The target was the FlgN protein from Negativicutes.

Target sequence (residues cited without a prefix): MKAPKELWQDYYFLTQEMSKFLIRNDIDLFFELMNQREKIQAELDNCEDAYKRTAEGRSLLESIRLTNQGISHRLQFLLNTAKQQETVSNAYDGYGERPVGNRLDQKS

Starting antibody Fv (heavy chain H: and light chain L:, each numbered sequentially): VH: QITLKESGPTLVKPTQTLTLTCTVSGFSLTRKEVNWIRQPPGKALEWLGVIYPNGNPSYNAAFMSRLTITKDNSKNQVVLTMNNMDPVDTATYYCARIWSGWGTYALDYWGQGTLVTVSS VL: DIQMTQSPSSLSASVGDRVTITCKASQDIIDFLAWYQQKPGKAPKLLIYDASNRFTGVPDRFSGSGYGTDFTFTISSLQPEDIATYFCQQYLVTPYTFGQGTKLEIK

Backbone model:
Amino acid sequence: MKAPKELWQDYYFLTQEMSKFLIRNDIDLFFELMNQREKIQAELDNCEDAYKRTAEGRSLLESIRLTNQGISHRLQFLLNTAKQQETVSNAYDGYGERPVGNRLDQKS
Amino acid sequence: QITLKESGPTLVKPTQTLTLTCTVSGFSLTRKEVNWIRQPPGKALEWLGVIYPNGNPSYNAAFMSRLTITKDNSKNQVVLTMNNMDPVDTATYYCARIWSGWGTYALDYWGQGTLVTVSS
Amino acid sequence: DIQMTQSPSSLSASVGDRVTITCKASQDIIDFLAWYQQKPGKAPKLLIYDASNRFTGVPDRFSGSGYGTDFTFTISSLQPEDIATYFCQQYLVTPYTFGQGTKLEIK
């Protein structure tokens, strides 16, 4: 079982890879990476907050938050184009329980 | 449709043990944590604790000596047990879930709440 | 624990007014902050998450901003149905903590 620091580092790595392949328009690999990140999130949901309280942990979380925001904006852009809209919407609708208020849900 | 509903006694005597049940629908307790929050009349909300998908709880240190949170995944039930109740524990008790996907932990769905009065 | 301090504790405004409520965290919480609306006798409803994102179905007169320790919630044009108490909440680390609330009334 990985320590919380290693789990957050894996989460960070996967987030960066998701961003990279989304920019390259490799949607299949993007969602494969997202599924892997979801598994790490499930382990993190069972972890204490000690790492998040450290300076390193805070900095890593900040980087994750900024990159996630970029991913979200890029997905919204793709959703708004007719060519990519069905693919992104179908794959996103298959991502677990979607959060209420996700901006990608605005386009249907 | 996602729902949470609290049930249990509305009146408890001092020193007694409170047991509340949160029944959930529209999501799986094996994938989502459930939180307990209370609100004393006219006061701020207080986070009590959480039960994670793997069945491990985490508690607010202010309550952890008296508080137990358990669940039964197959019954879609989360159970709060709080020992040694005192009149200051009079509050509306809520269960709520955290949406942890995409890095947010906001409490997106709340139960209606149940008022528990602690009085002799 | 991270303390959340709201200001003001109560506020009276007219329909159409711009309303601003602030929330200060005792420690840097990045953007892990939500705003809730609570009407008497009801459970809180999520309005704003991650400091600035509107929850689905929330009217665009509601907005949030801020980063780190200082956060602002704004109603751009107050409506009669906006009478409620408003709370901020941090969710960076447990225990998750709430502001004491701001009671908003129409004068």

All structures and binding outcomes here were computed, and none was measured.

The first trial put leucine in place of L:Phe32 in CDR-L1, and it underperformed the starting design in silico. The phenylalanine ring had rested against Arg65 on a target helix, and with leucine the antibody could not be placed reliably. A flat ring may have suited the arginine better in this setting. The starting sequence remained the working design.

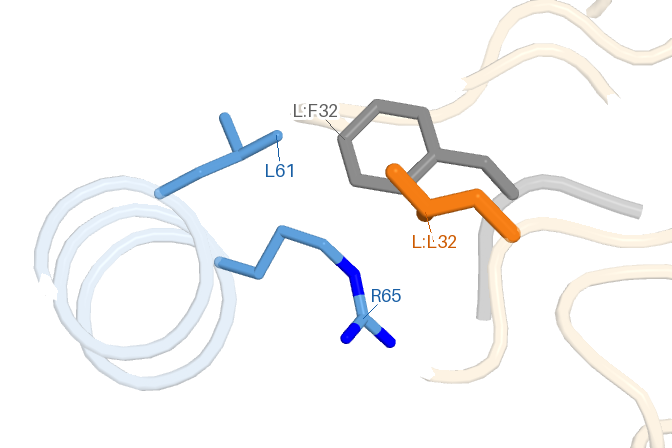
Leucine (orange) in place of L:Phe32 (gray), with target Leu61 and Arg65 (blue). Dashes in these pictures mark polar contacts in a single prediction; only those that persist from model to model count as bonds in the text.

With tyrosine in place of H:Lys32 in CDR-H1, predicted binding was far weaker, and the change was dropped. The lysine had made no consistent contact with the target, and the variant had no dependable pose, so the contacts did not explain the loss.

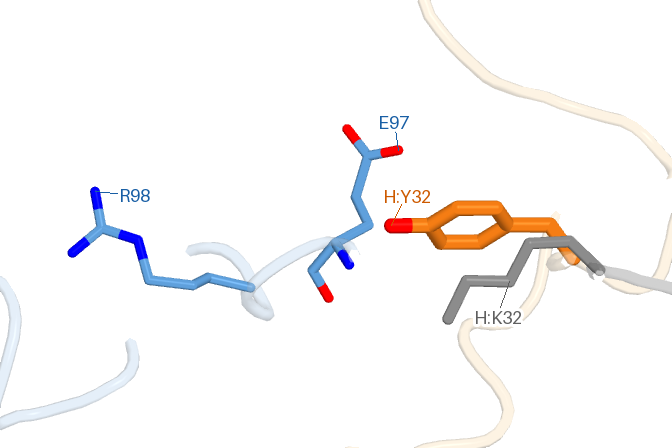
Tyrosine in place of H:Lys32, overlaid on the earlier pose, with target Glu97 and Arg98.

The third trial combined serine in place of H:Arg31 in CDR-H1, glycine in place of L:Asp50 in CDR-L2 and phenylalanine in place of L:Leu92 in CDR-L3. It outperformed the working design in silico and replaced it. Neither residue at H:31 engaged the target steadily, and the glycine gave up a salt bridge to Arg65. The phenylalanine kept the backbone hydrogen bond to Lys52 and lay against that residue, whereas leucine had lain against Arg58. The pose shifted, with H:Ser58 gaining a hydrogen bond to Glu48 and L:Asp31 losing its own salt bridge to Arg65. No single change could be credited.

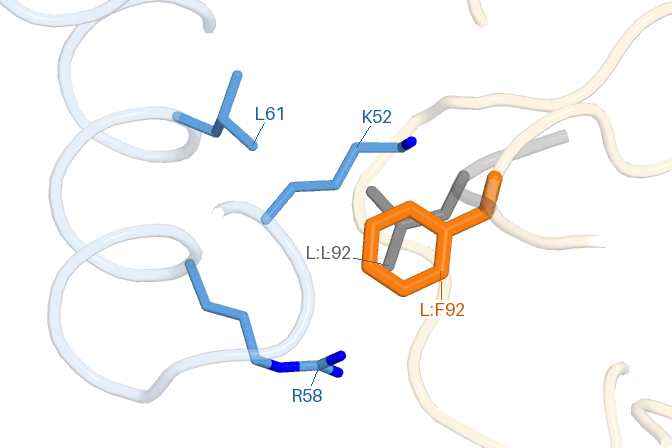
Phenylalanine in place of L:Leu92, with target Lys52, Arg58 and Leu61.

Asparagine in place of L:Tyr91 in CDR-L3 gave stronger predicted binding and was carried forward. The tyrosine had lacked a steady partner and the asparagine only grazed Lys52, so any benefit was probably indirect. Further along the loop, L:Val93 gained packing and L:Thr94 a backbone hydrogen bond, both with Asp49 in a target loop. The heavy chain lost some contacts around Asn46 to Glu48, and H:Glu33 came close to the similarly charged Asp45.

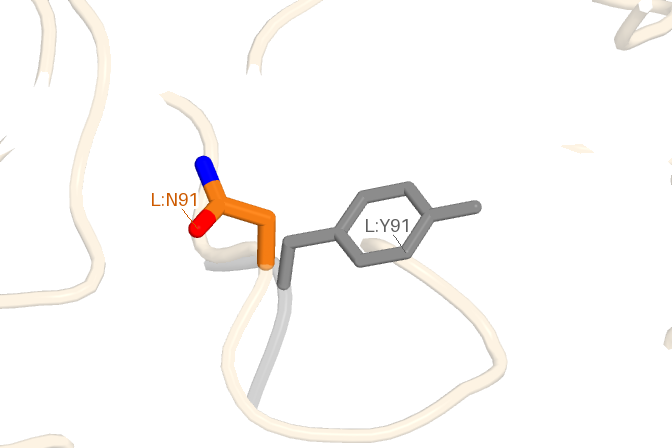
Asparagine in place of L:Tyr91, with no target residue near enough to draw.

The fifth trial brought leucine in place of H:Gly103 and phenylalanine in place of H:Tyr105, both in CDR-H3, with tryptophan in place of L:Asp28 in CDR-L1. Predicted binding was far weaker, and none was kept. The glycine had made backbone hydrogen bonds to Tyr11 and Gln41, the aspartate had done so to Arg58, and the tyrosine had hydrogen-bonded to Asp45. The variant's placement was uncertain. Crowding at the glycine site or loss of the tyrosine hydroxyl could have contributed, but the changes were not separated.

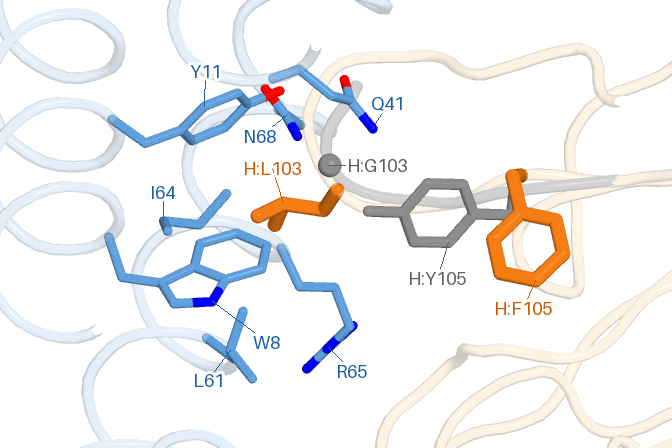
Leucine in place of H:Gly103 and phenylalanine in place of H:Tyr105, overlaid on the earlier pose, with target residues including Tyr11, Gln41 and Arg65.

Returning leucine in place of L:Phe92 left predicted binding about the same, and phenylalanine stayed. Leucine preserved the backbone hydrogen bond to Lys52 and the packing against Arg58, but not the packing against Lys52. H:Gly101 also lost a backbone hydrogen bond to Gln41. The ring thus seemed dispensable here, which cast doubt on it as the sole source of the third trial's gain.

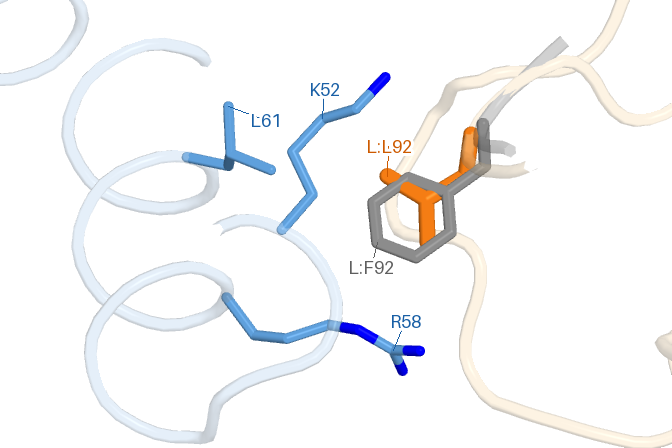
Leucine in place of L:Phe92, with target Lys52, Arg58 and Leu61.

Tryptophan in place of L:Asn91 roughly matched the working design in silico and was not adopted. Like asparagine, it merely brushed Lys52. The pose moved, costing the contacts of H:Ser100 and H:Gly101 with Gln41 and of L:Val93 with Asp49. Since so large a ring was tolerated, smaller size alone was unlikely to explain asparagine's advantage over tyrosine.

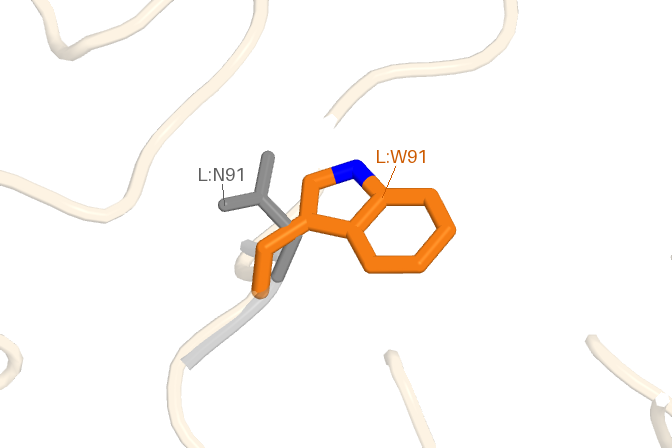
Tryptophan in place of L:Asn91, with no target residue within drawing distance.

The eighth trial put glutamate in place of L:Phe55 in CDR-L2, with little difference in predicted binding. Phenylalanine had made no lasting contact, whereas glutamate formed a salt bridge with Arg98. In the shifted pose, however, L:Phe32 left Leu61 and H:Gly101 lost its backbone hydrogen bond to Gln41, possibly offsetting the new charge pair. The working design was unchanged.

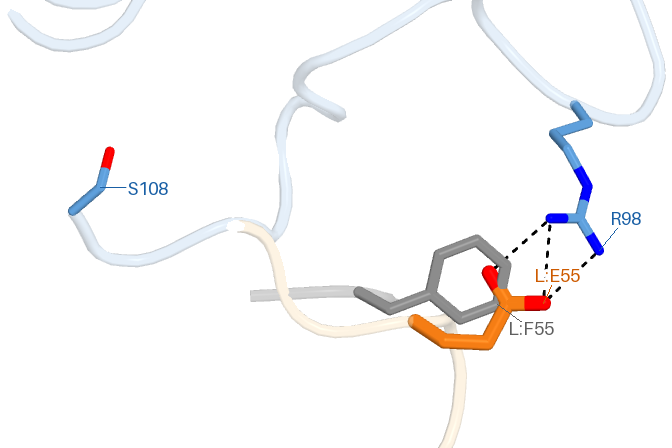
Glutamate in place of L:Phe55, with target Arg98 and Ser108.

Next came serine in place of H:Pro53 in CDR-H2, tryptophan in place of L:Asp31 in CDR-L1 and tyrosine in place of L:Thr94 in CDR-L3. The combination underperformed by a wide margin in silico and was discarded. The proline had only skimmed Asn46, the aspartate had lain against Arg65, and the threonine had hydrogen-bonded to Asp49 through backbone and side chain. No trustworthy pose emerged. Large rings may have fitted poorly where short polar residues had sat, though no one change could be blamed.

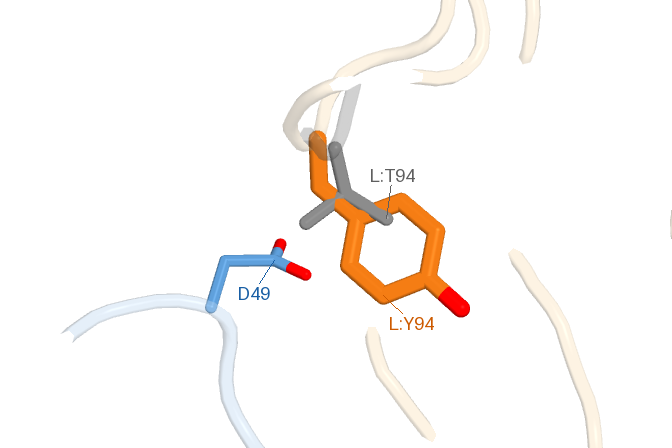
Tyrosine in place of L:Thr94, overlaid on the earlier pose, with target Asp49.

Glutamate in place of H:Tyr105 made predicted binding far weaker, so tyrosine was retained. It had hydrogen-bonded to Asp45, and the variant could not be positioned with confidence. The likely cost was exchanging a hydrogen-bond donor on a ring for a negative charge near the target's carboxylate.

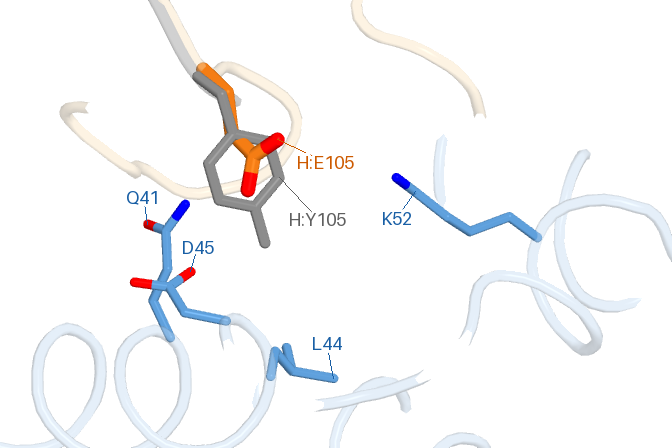
Glutamate in place of H:Tyr105, overlaid on the earlier pose, with target Gln41, Leu44, Asp45 and Lys52.

The eleventh trial, arginine in place of H:Trp102 in CDR-H3, underperformed heavily in silico and was set aside. The tryptophan had nestled against Met34, Asn68 and Ile71, with backbone hydrogen bonds to Gln41 and Asn68. With arginine there was no well-defined complex. A flexible, charged side chain was probably a poor substitute for a broad ring on this partly hydrophobic surface.

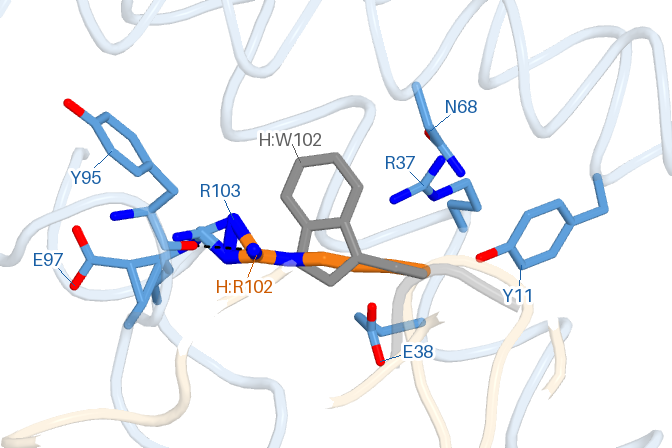
Arginine in place of H:Trp102, with target residues including Tyr11, Arg37, Glu38 and Asn68.

With lysine in place of H:Glu33 in CDR-H1, predicted binding was stronger, and this variant became the working design. The glutamate had held a negative charge near Asp45. Lysine made only glancing contact there, so relief of repulsion was a likelier explanation than a new salt bridge. The gain came even though H:Gly101, H:Trp102 and H:Thr104 lost backbone hydrogen bonds to Gln41.

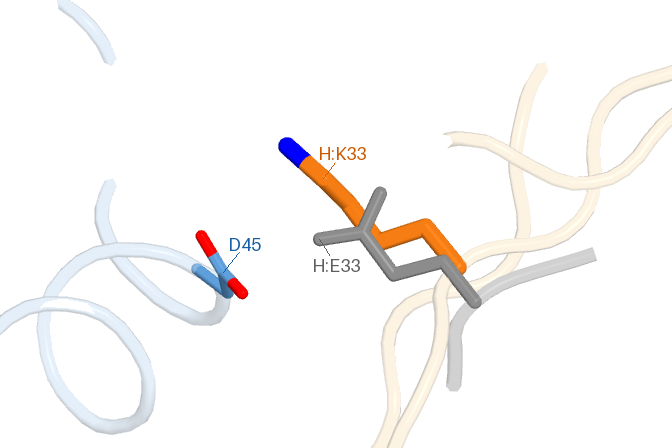
Lysine in place of H:Glu33, with target Asp45.

Asparagine in place of H:Pro53 performed about as well as the working design in silico and was not taken up. Packing against Asn46 gave way to a backbone hydrogen bond with the same residue, and H:Lys33 gained a hydrogen bond to the backbone of Asp45. The polar contacts were apparently an even trade for the proline.

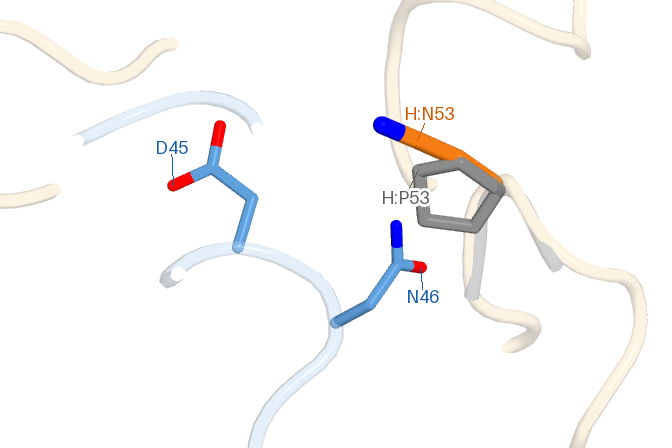
Asparagine in place of H:Pro53, with target Asp45 and Asn46.

The fourteenth trial joined arginine in place of H:Tyr52 in CDR-H2, leucine in place of L:Phe32 and aspartate in place of L:Gly50. Predicted binding was essentially unchanged, and the working design stood. Arginine kept the packing against Asn46, reached Glu48 and hydrogen-bonded to the backbone of Cys47. Leucine met Arg65 as well as the ring's former partner, Leu61, and aspartate restored the salt bridge to Arg65 that glycine lacked. Elsewhere, H:Trp102 gained contacts with Tyr11 and Arg37, while hydrogen bonds from H:Gly103 to Gln41 and H:Tyr105 to Asp45 disappeared. The penalty for leucine in the first trial therefore seemed to depend on its surroundings, or to be offset here.

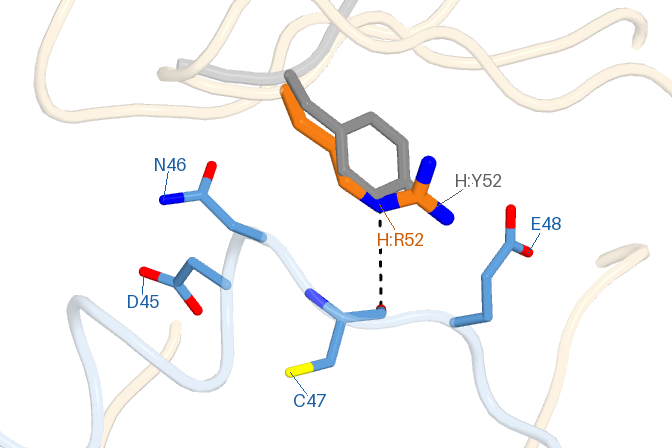
Arginine in place of H:Tyr52, with target Asp45, Asn46, Cys47 and Glu48.

Serine in place of H:Tyr52, tyrosine in place of H:Pro53 and glutamine in place of H:Gly103 together gave far weaker predicted binding and were rejected. In a shifted pose, both CDR-H2 positions moved from Asn46 to Asp45, and H:Asn54 lost its packing and backbone hydrogen bond with Asn46. Glutamine lacked the glycine's backbone hydrogen bonds to Tyr11 and Gln41, and only brushed Ile64, Arg65, Asn68 and Gln69. New contacts, including a salt bridge from H:Lys33 to Asp45, did not make up the difference. Both trials that replaced H:Gly103 fared very poorly, suggesting little room for a side chain, although neither isolated it.

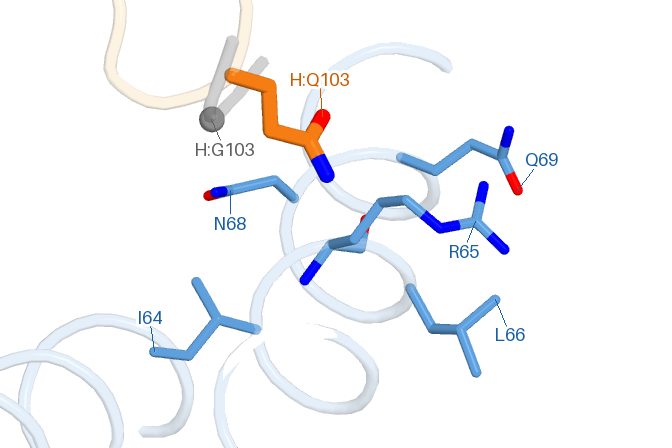
Glutamine in place of H:Gly103, with the old binder overlaid on the new pose and target Ile64, Arg65, Leu66, Asn68 and Gln69.

Tryptophan in place of L:Phe92 came out about level in silico, and phenylalanine was kept. Both rings lay against Lys52, Arg58 and Leu61, and the backbone hydrogen bond to Lys52 persisted. Added packing elsewhere, against Asp45, Glu48 and Arg58, came with the loss of hydrogen bonds from H:Gly103 to Gln41 and H:Tyr105 to Asp45. The larger ring appeared to offer no net benefit.

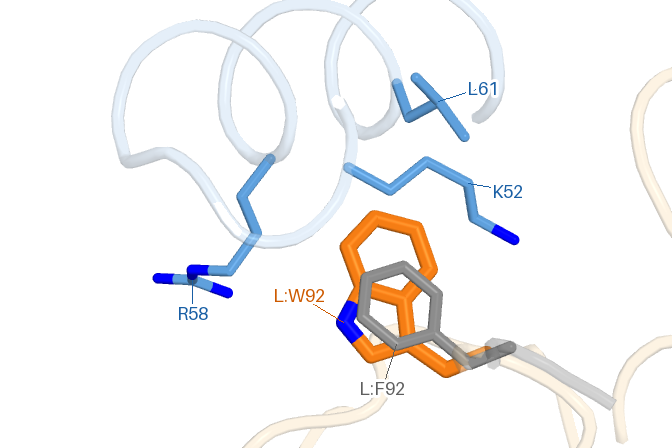
Tryptophan in place of L:Phe92, with target Lys52, Arg58 and Leu61.

The best design overall came from the twelfth trial and carried H:Ser31, H:Lys33, L:Gly50, L:Asn91 and L:Phe92. It far outperformed the start in silico, and its interface was modelled with confidence.

Final sequence: VH: QITLKESGPTLVKPTQTLTLTCTVSGFSLTSKKVNWIRQPPGKALEWLGVIYPNGNPSYNAAFMSRLTITKDNSKNQVVLTMNNMDPVDTATYYCARIWSGWGTYALDYWGQGTLVTVSS VL: DIQMTQSPSSLSASVGDRVTITCKASQDIIDFLAWYQQKPGKAPKLLIYGASNRFTGVPDRFSGSGYGTDFTFTISSLQPEDIATYFCQQNFVTPYTFGQGTKLEIK

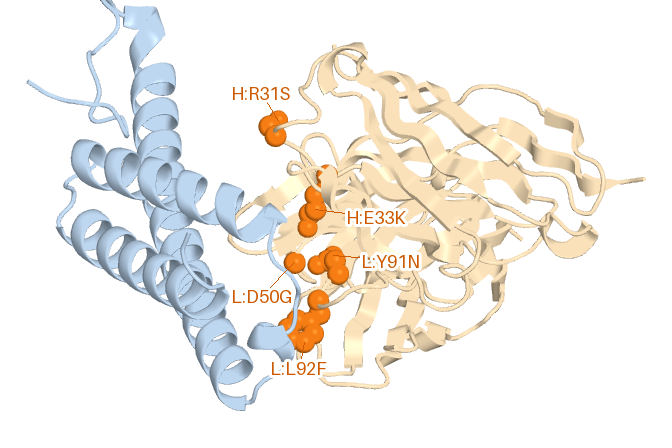
The whole final complex, with the target pale blue, the binder pale orange and side chains that differ from the start as orange spheres.

Against this target, the predictions favored a CDR-H3 with a broad aromatic ring at H:102 against Asn68 and Ile71, tyrosine at H:105 facing Asp45, and probably glycine at H:103 beside Tyr11 and Gln41. H:Ser100 also engaged Gln41 and Asp45, while H:Tyr52, H:Pro53 and H:Asn54 gathered around Asn46. Lysine was preferred to glutamate at H:33 and, for reasons the contacts did not reveal, to tyrosine at H:32.

On the light chain, the predictions accepted leucine, phenylalanine or tryptophan at L:92, each a hydrophobic residue that kept the backbone hydrogen bond to Lys52. Asparagine was favored over tyrosine at L:91, with tryptophan about as good. L:Val93 and the short, polar L:Thr94 held Asp49, while CDR-L1 covered Arg58, Leu61 and Arg65, with phenylalanine the safer choice at L:32. A salt bridge to Arg65 was not required. The predictions argued against negative charge near Asp45, arginine at H:102 and, less certainly, added bulk at H:103, L:31 or L:94.